Researcher: A phenylalanine on a strand, in a site rich in lysine and arginine, marks the surface to be bound on this short-chain dehydrogenase from Bacteroidota.

The target sequence is: MTTEQIEKFISPEHISKKPVRISFKTRNNVVGLFLDVADFNDLKAKNFWRVVLESNIEDWKKSQNMSLARIFNGAEFTRLAPFNEK

The starting minibinder, 81 residues long, is: GEEEEGEAFSPADLRLRTRIVAEAASQYLSPGRRRRYVRRFLRALRRAPPGEQYRVFLRYYRAYNDPSGAAEAAELEAEEQ

Here is the predicted structure of the unmutated complex.
């Protein structure tokens, strides 16, 4: 996906608030929380995004330890969708 | 996608991509091994033609930022032999 497509989807409503289901070209789908930390604009300019994978979201909320976040290449995304876990 | 083909990385772009590679590796490698991995990445960039730098970046990035990262890391290590 392009930077513009990804930014439009994750808008203020999802960033740091709601997890997103991410589909990829060549790997399994993941669920994760997009972050808007200090380097957000630098990474976005190259279509890179910080994402906390679902299994680490609770630990991230407690510690805000950046080692819990991964950096993903938005060019590898094929689709973004809301994730509503029950 | 949005690929950066045919051009060498600017100094600012190189710094950002080196950080991306280092952070991906930090999920799996100790600080000493991470520094060695980053040095290998930078050496591979210097040896590559300008048009191939993006491919070198993707290879080193994906080795530790993909669910199949262990397989990619093993492939990179085999090439060192």
């Amino acid at each position: 996906m392009t930077t513009e497509q990804i930014e439009k989807f994750i808008s203020p409503e999802h960033i740091s608030k709601k997890p997103v289901r991410i589909s990829f070209k060549t790997r399994n789908n993941v669920v994760g929380l997009f972050l808007d930390v200090a380097d957000f604009n630098d990474l976005k300019a190259k279509n890179f995004w910080r994402v906390v994978l679902e299994s680490n979201i609770e630990d991230w909320k407690k510690s805000q330890n950046m080692s819990l976040a991964r950096i993903f290449n938005g060019a590898e995304f094929t689709r973004l969708a809301p994730f509503n876990e029950k | 996608g949005e690929e950066e083909e045919g051009e060498a990385f600017s100094p600012a772009d190189l710094r950002l991509r080196t950080r991306i590679v280092a952070e991906a590796a930090s999920q799996y490698l100790s600080p000493g091994r991470r520094r060695r991995y980053v040095r290998r990445f930078l050496r591979a960039l210097r040896r590559a033609p300008p048009g191939e730098q993006y491919r070198v970046f993707l290879r080193y990035y994906r080795a530790y930022n993909d669910p199949s990262g262990a397989a990619e890391a093993a492939e990179l290590e085999a090439e060192e032999q």

How do they meet?

Modeller: All the structures and binding changes here are computed predictions, unconfirmed by measurement. That phenylalanine is target F48, and it touches I20 on binder helix 1 and F57 and Y61 on helix 3. Binder D13, R19 and E23 form salt bridges with target K46, D39 and R50, respectively. Each mutant is compared with the parent, the best design so far.

Researcher: Suppose E72L is introduced into helix 4. What happens to binding?

Modeller: Little change is predicted. Neither glutamate nor leucine keeps a steady contact with the target here. Elsewhere, binder E4 loses its salt bridge to target K46 at no apparent cost. The parent stays.

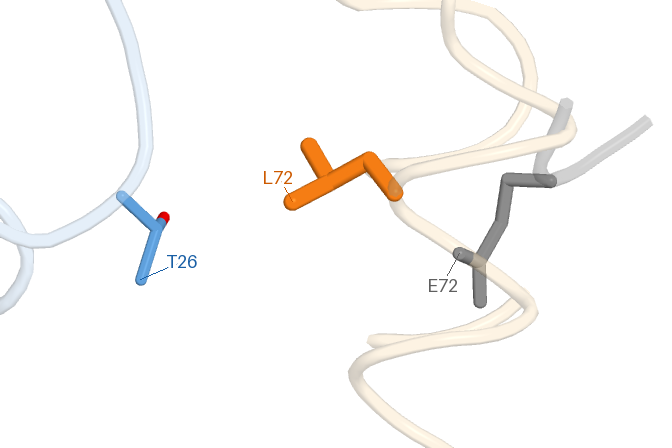
E72L near target T26, with the old binder laid onto the new pose, the old side chain gray, the new one orange and the target blue. Throughout, dashed lines are the polar contacts of just the one model drawn; the description keeps to bonds found in a majority of the models.

Researcher: What is the verdict on D13G in helix 1: tighter, looser or the same?

Modeller: Looser, by prediction, so it is dropped. Binder D13 rests against target K46 and pairs with its charge, while the mutant cannot be placed reliably. Glycine removes the charge and tends to destabilize helices, and either effect could contribute.

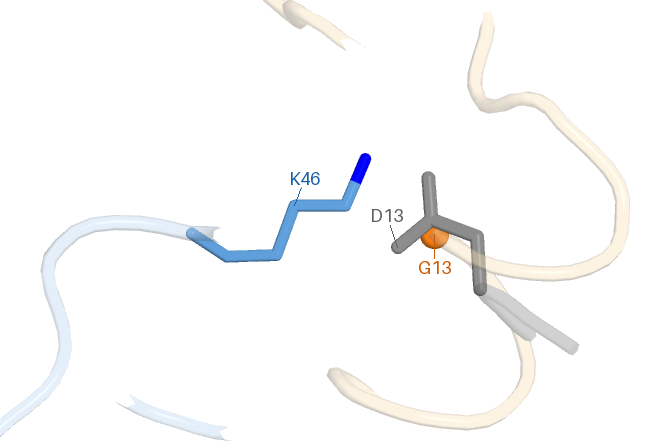
D13G beside target K46.

Researcher: Is L16A in helix 1, together with Y61F in helix 3, favourable?

Modeller: No, the pair is predicted to be strongly unfavourable. In the parent, L16 lies against target D42 and K46. Binder Y61 touches target F48, I71, F72 and N73, and hydrogen bonds to the backbone of I71 and N73. Trimming the leucine and removing the hydroxyl leaves no dependable pose. This mutant cannot separate the two effects, and the parent stands.

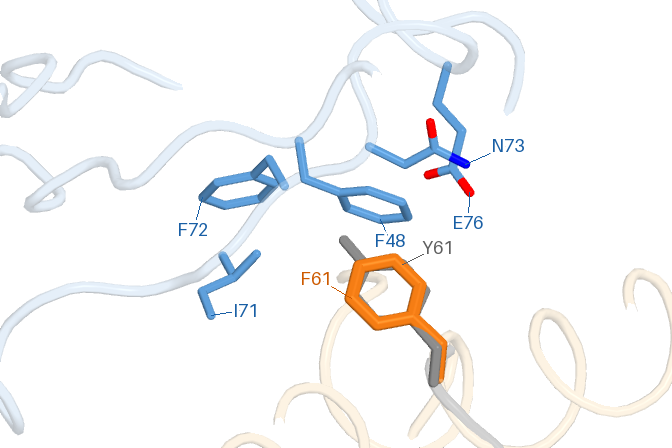
Y61F laid onto the earlier design's pose, with target F48, I71, F72 and N73.

Researcher: Is Y61F with N65D, both in helix 3, better than the parent, worse or the same?

Modeller: Better in the predictions, and it becomes the parent. Binder F61 keeps touching target F48 and F72 but lacks the tyrosine's hydrogen bonds. Position 65 trades a hydrogen bond to the target I71 backbone for salt bridges with target R27 and R70, which also bond to its own backbone. Elsewhere, binder L16 leaves target K46, and binder Q27 loses its bond to target S67. An acid plausibly suits those arginines, but neither mutation can take the credit alone.

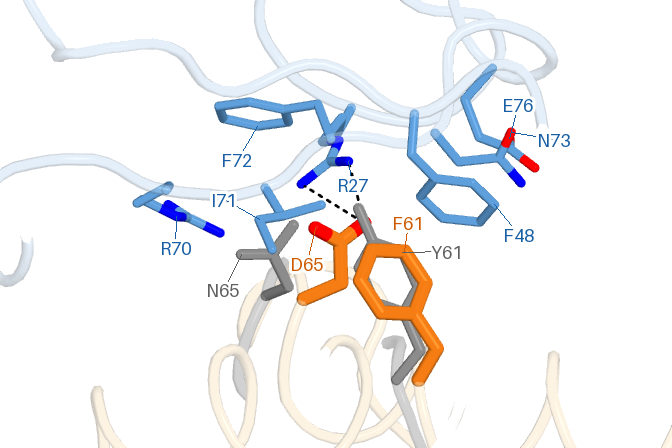
Y61F and N65D with target R27, F48, R70, I71 and F72.

Researcher: Estimate whether R17T with I20E, in helix 1, improves, impairs or maintains binding.

Modeller: It is expected to impair it severely, and neither mutation is kept. Binder R17 sits near the like charge of target K46, while binder I20 nestles among target L43, F48 and I71. The mutant has no trustworthy placement. Burying a carboxylate in that hydrophobic patch is the likelier problem, though R17T may contribute.

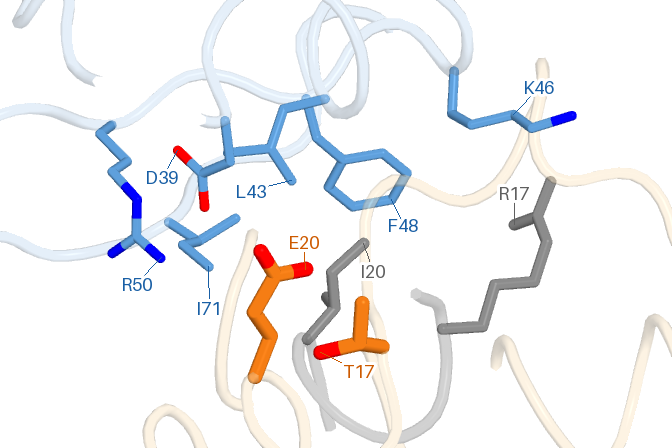
I20E and R17T laid onto the earlier design's pose, with target L43, K46, F48 and I71.

Researcher: Suppose helix 1 takes L16Q. What happens?

Modeller: Predicted binding weakens greatly, so leucine stays. It leans on target D42 in the parent, and with glutamine no convincing complex emerges. Alanine here also belongs to a much poorer mutant, which suggests that this spot against the target helix needs a sizeable nonpolar side chain.

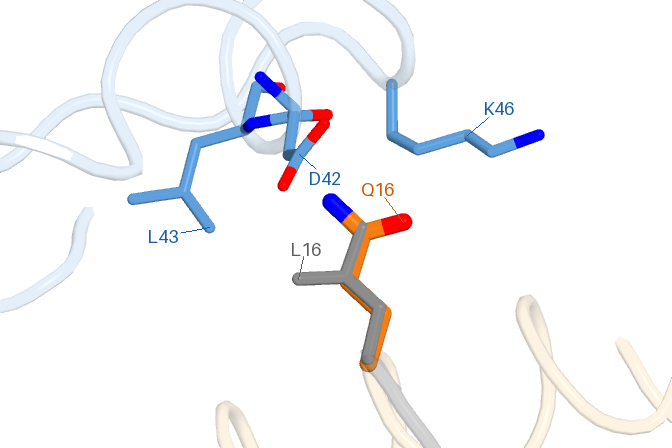
L16Q laid onto the earlier design's pose, with target D42, L43 and K46.

Researcher: And the verdict on D13E with Q27Y, both in helix 1?

Modeller: Looser, as modelled. Binder E13 preserves the salt bridge to target K46 and also lies against it. Binder Y27 still touches target R70, but swaps the glutamine's hydrogen bond to that residue for one to the target I71 backbone. Binder L16 and F61 even regain contact with target K46 and I71, respectively. These contacts do not explain the decline, and the parent is retained.

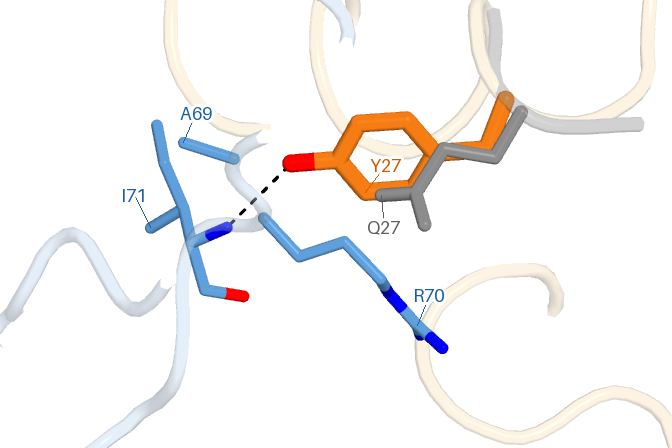
Q27Y with target A69, R70 and I71.

Researcher: Could you say whether R17F in helix 1, with Y60W in helix 3, is favourable?

Modeller: Yes, it is predicted to be favourable, and this is the new parent. Binder R17 holds a positive charge near target K46, whereas F17 lays a ring against that lysine. Replacing repulsion with nonpolar contact is a plausible benefit. Position 60 has no lasting target contact with either side chain, though an indirect effect remains possible.

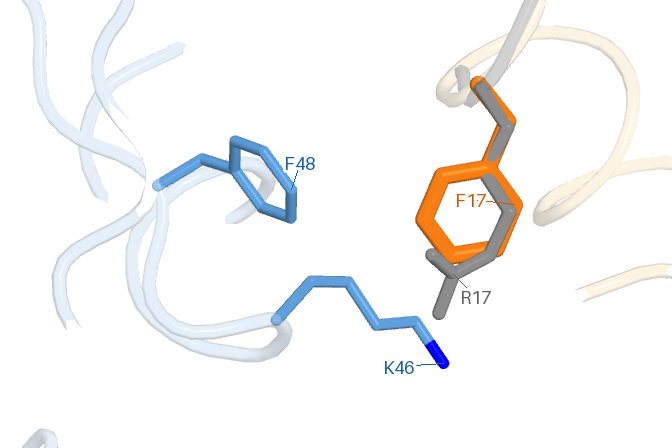
R17F with target K46 and F48.

Researcher: Is the R62W mutant, in helix 3, better, worse or the same?

Modeller: Worse, by the computation, so arginine remains. In this parent, R62 forms a salt bridge with target E76. Tryptophan gives that up and only grazes target T26 and R27, so its bulk apparently offers little in exchange for the charge pair.

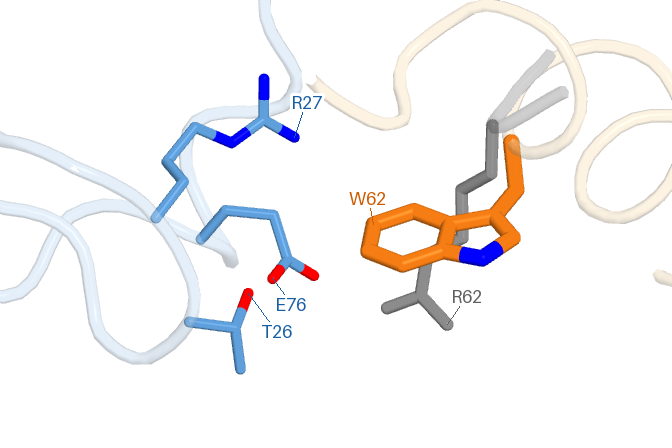
R62W with target T26, R27 and E76.

Researcher: What is your estimate for D65N, which restores the starting residue in helix 3?

Modeller: It is expected to maintain binding, and the parent keeps D65. Asparagine loses the salt bridges to target R27 and R70, but its backbone still bonds to both, and it adds a hydrogen bond to the target I71 backbone. The negative charge therefore seems dispensable in this setting.

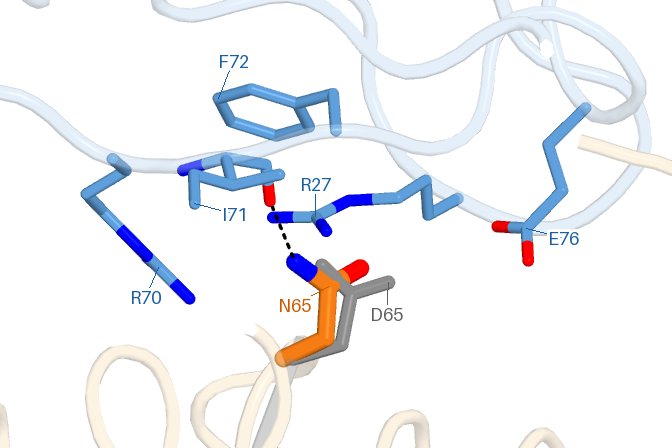
D65N with target R27, R70 and I71.

Researcher: Suppose F57M goes into helix 3. What follows?

Modeller: Probably little change in predicted binding, so F57 stays. Methionine meets target F48 as phenylalanine does, and binder F61 picks up contact with target I71 and F72. A flexible hydrophobic chain appears able to stand in for the ring.

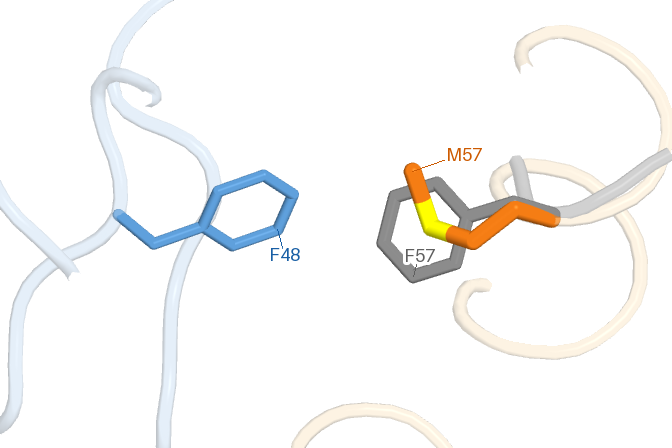
F57M beside target F48.

Researcher: Give a verdict on F17R in helix 1 with D65N in helix 3.

Modeller: Looser, the prediction says, and the parent is unchanged. Arginine replaces the ring against target K46 with a like charge. Binder N65 bonds to target R70 and I71, but lacks the salt bridges and the backbone bond to target R27. Binder F61 gains contact with target I71. Since D65N alone is about neutral, the loss points to F17R, at least alongside N65.

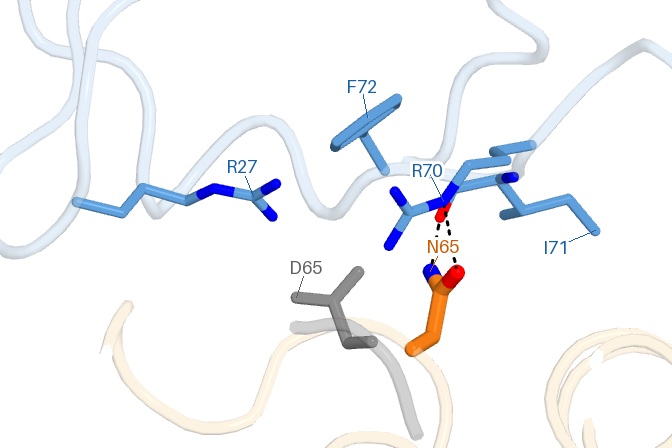
D65N with target R27, R70, I71 and F72.

Researcher: Is F61Y, returning tyrosine to helix 3, a favourable mutation?

Modeller: It is predicted to be neutral, and F61 is carried on. Both rings touch target F48. Tyrosine adds contact with target N73 and hydrogen bonds to the backbone of I71 and N73, perhaps only repaying the cost of taking its hydroxyl out of water. Reversing either Y61F or N65D alone thus changes little, so their joint gain cannot be assigned to one of them.

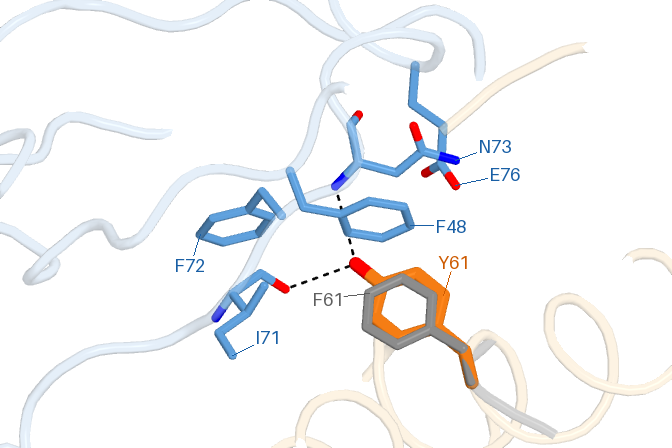
F61Y with target F48, I71 and N73.

Researcher: How does D65P in helix 3 compare with the parent?

Modeller: Its predicted binding is worse, and it is set aside. Proline keeps the backbone bond to target R27, but loses the one to target R70 along with the salt bridges, although binder F61 gains contact with target I71 and F72. Asparagine manages without the charge, so the lost backbone bond or proline's strain on the helix is the more likely cause.

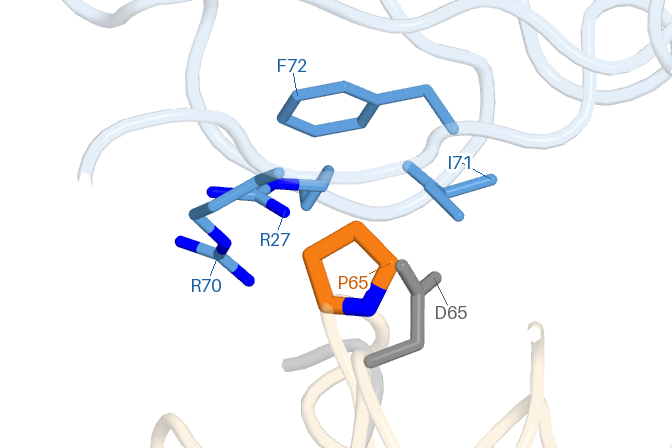
D65P with target R27, R70, I71 and F72.

Researcher: Estimate the effect of F57Y, also in helix 3.

Modeller: It is expected to impair binding greatly, and the parent stands. Binder F57 sits against target F48, whereas the tyrosine mutant finds no reliable pose. With phenylalanine and methionine both accepted, the inference is that the added hydroxyl lacks either room or a polar partner.

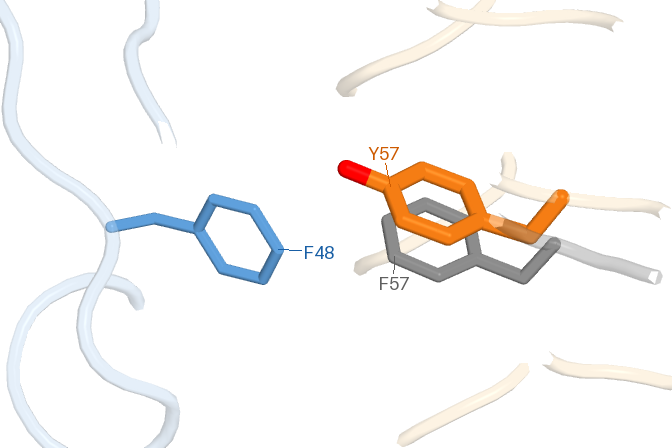
F57Y laid onto the earlier design's pose, beside target F48.

Researcher: Suppose R40L is introduced into helix 2. What happens to binding?

Modeller: It is predicted to improve, and the mutant becomes the parent. Neither arginine nor leucine has a steady target contact here, so the contacts do not explain the gain. Leucine might stabilize the binder's own fold, but that is conjecture.

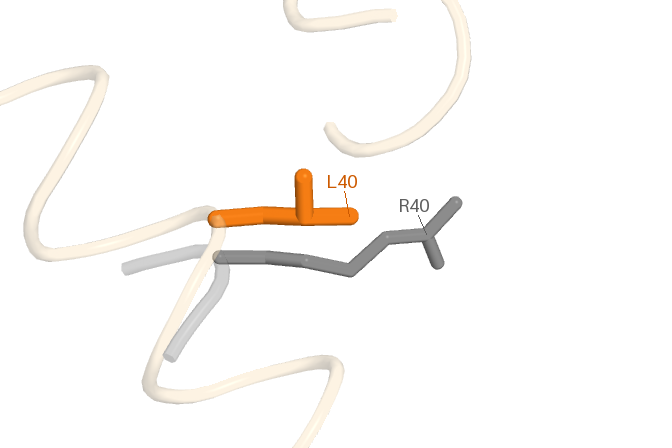
R40L, with no target residue close enough to be drawn.

Researcher: Which design is best overall?

Modeller: That last parent, which carries R17F, R40L, Y60W, Y61F and N65D. It is predicted to be far better than the start, with a confidently modelled interface.

Its sequence is: GEEEEGEAFSPADLRLFTRIVAEAASQYLSPGRRRRYVRLFLRALRRAPPGEQYRVFLRWFRAYDDPSGAAEAAELEAEEQ

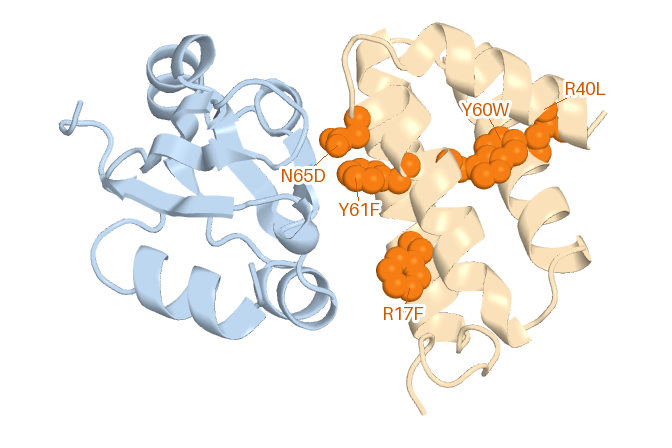
The whole final complex, with the target pale blue, the binder pale orange and the side chains that differ from the start as orange spheres.

Researcher: What does this target want from a binder?

Modeller: The predictions favour a hydrophobic centre built around target F48. Binder I20 meets it along with target L43 and I71. Binder position 57 accepts phenylalanine or methionine, and 61 accepts phenylalanine or tyrosine. Alongside, they favour leucine at 16 against target D42 and L43, and apparently phenylalanine over arginine at 17, next to target K46.

Around that centre they favour complementary charges, with binder D13 facing target K46 and binder R62 facing target E76. Binder R19 and E23 pair with target D39 and R50, though no mutant tests them. At binder 65, aspartate or asparagine serves, with its backbone bonded to target R27 and R70. Leucine is preferred at binder 40, away from the interface.

They disfavour glycine at binder 13, glutamine at 16, tyrosine at 57, tryptophan at 62 and proline at 65. Alanine at 16, a charge at 20 and D13E with Q27Y also look best avoided, although that evidence comes only from paired mutations.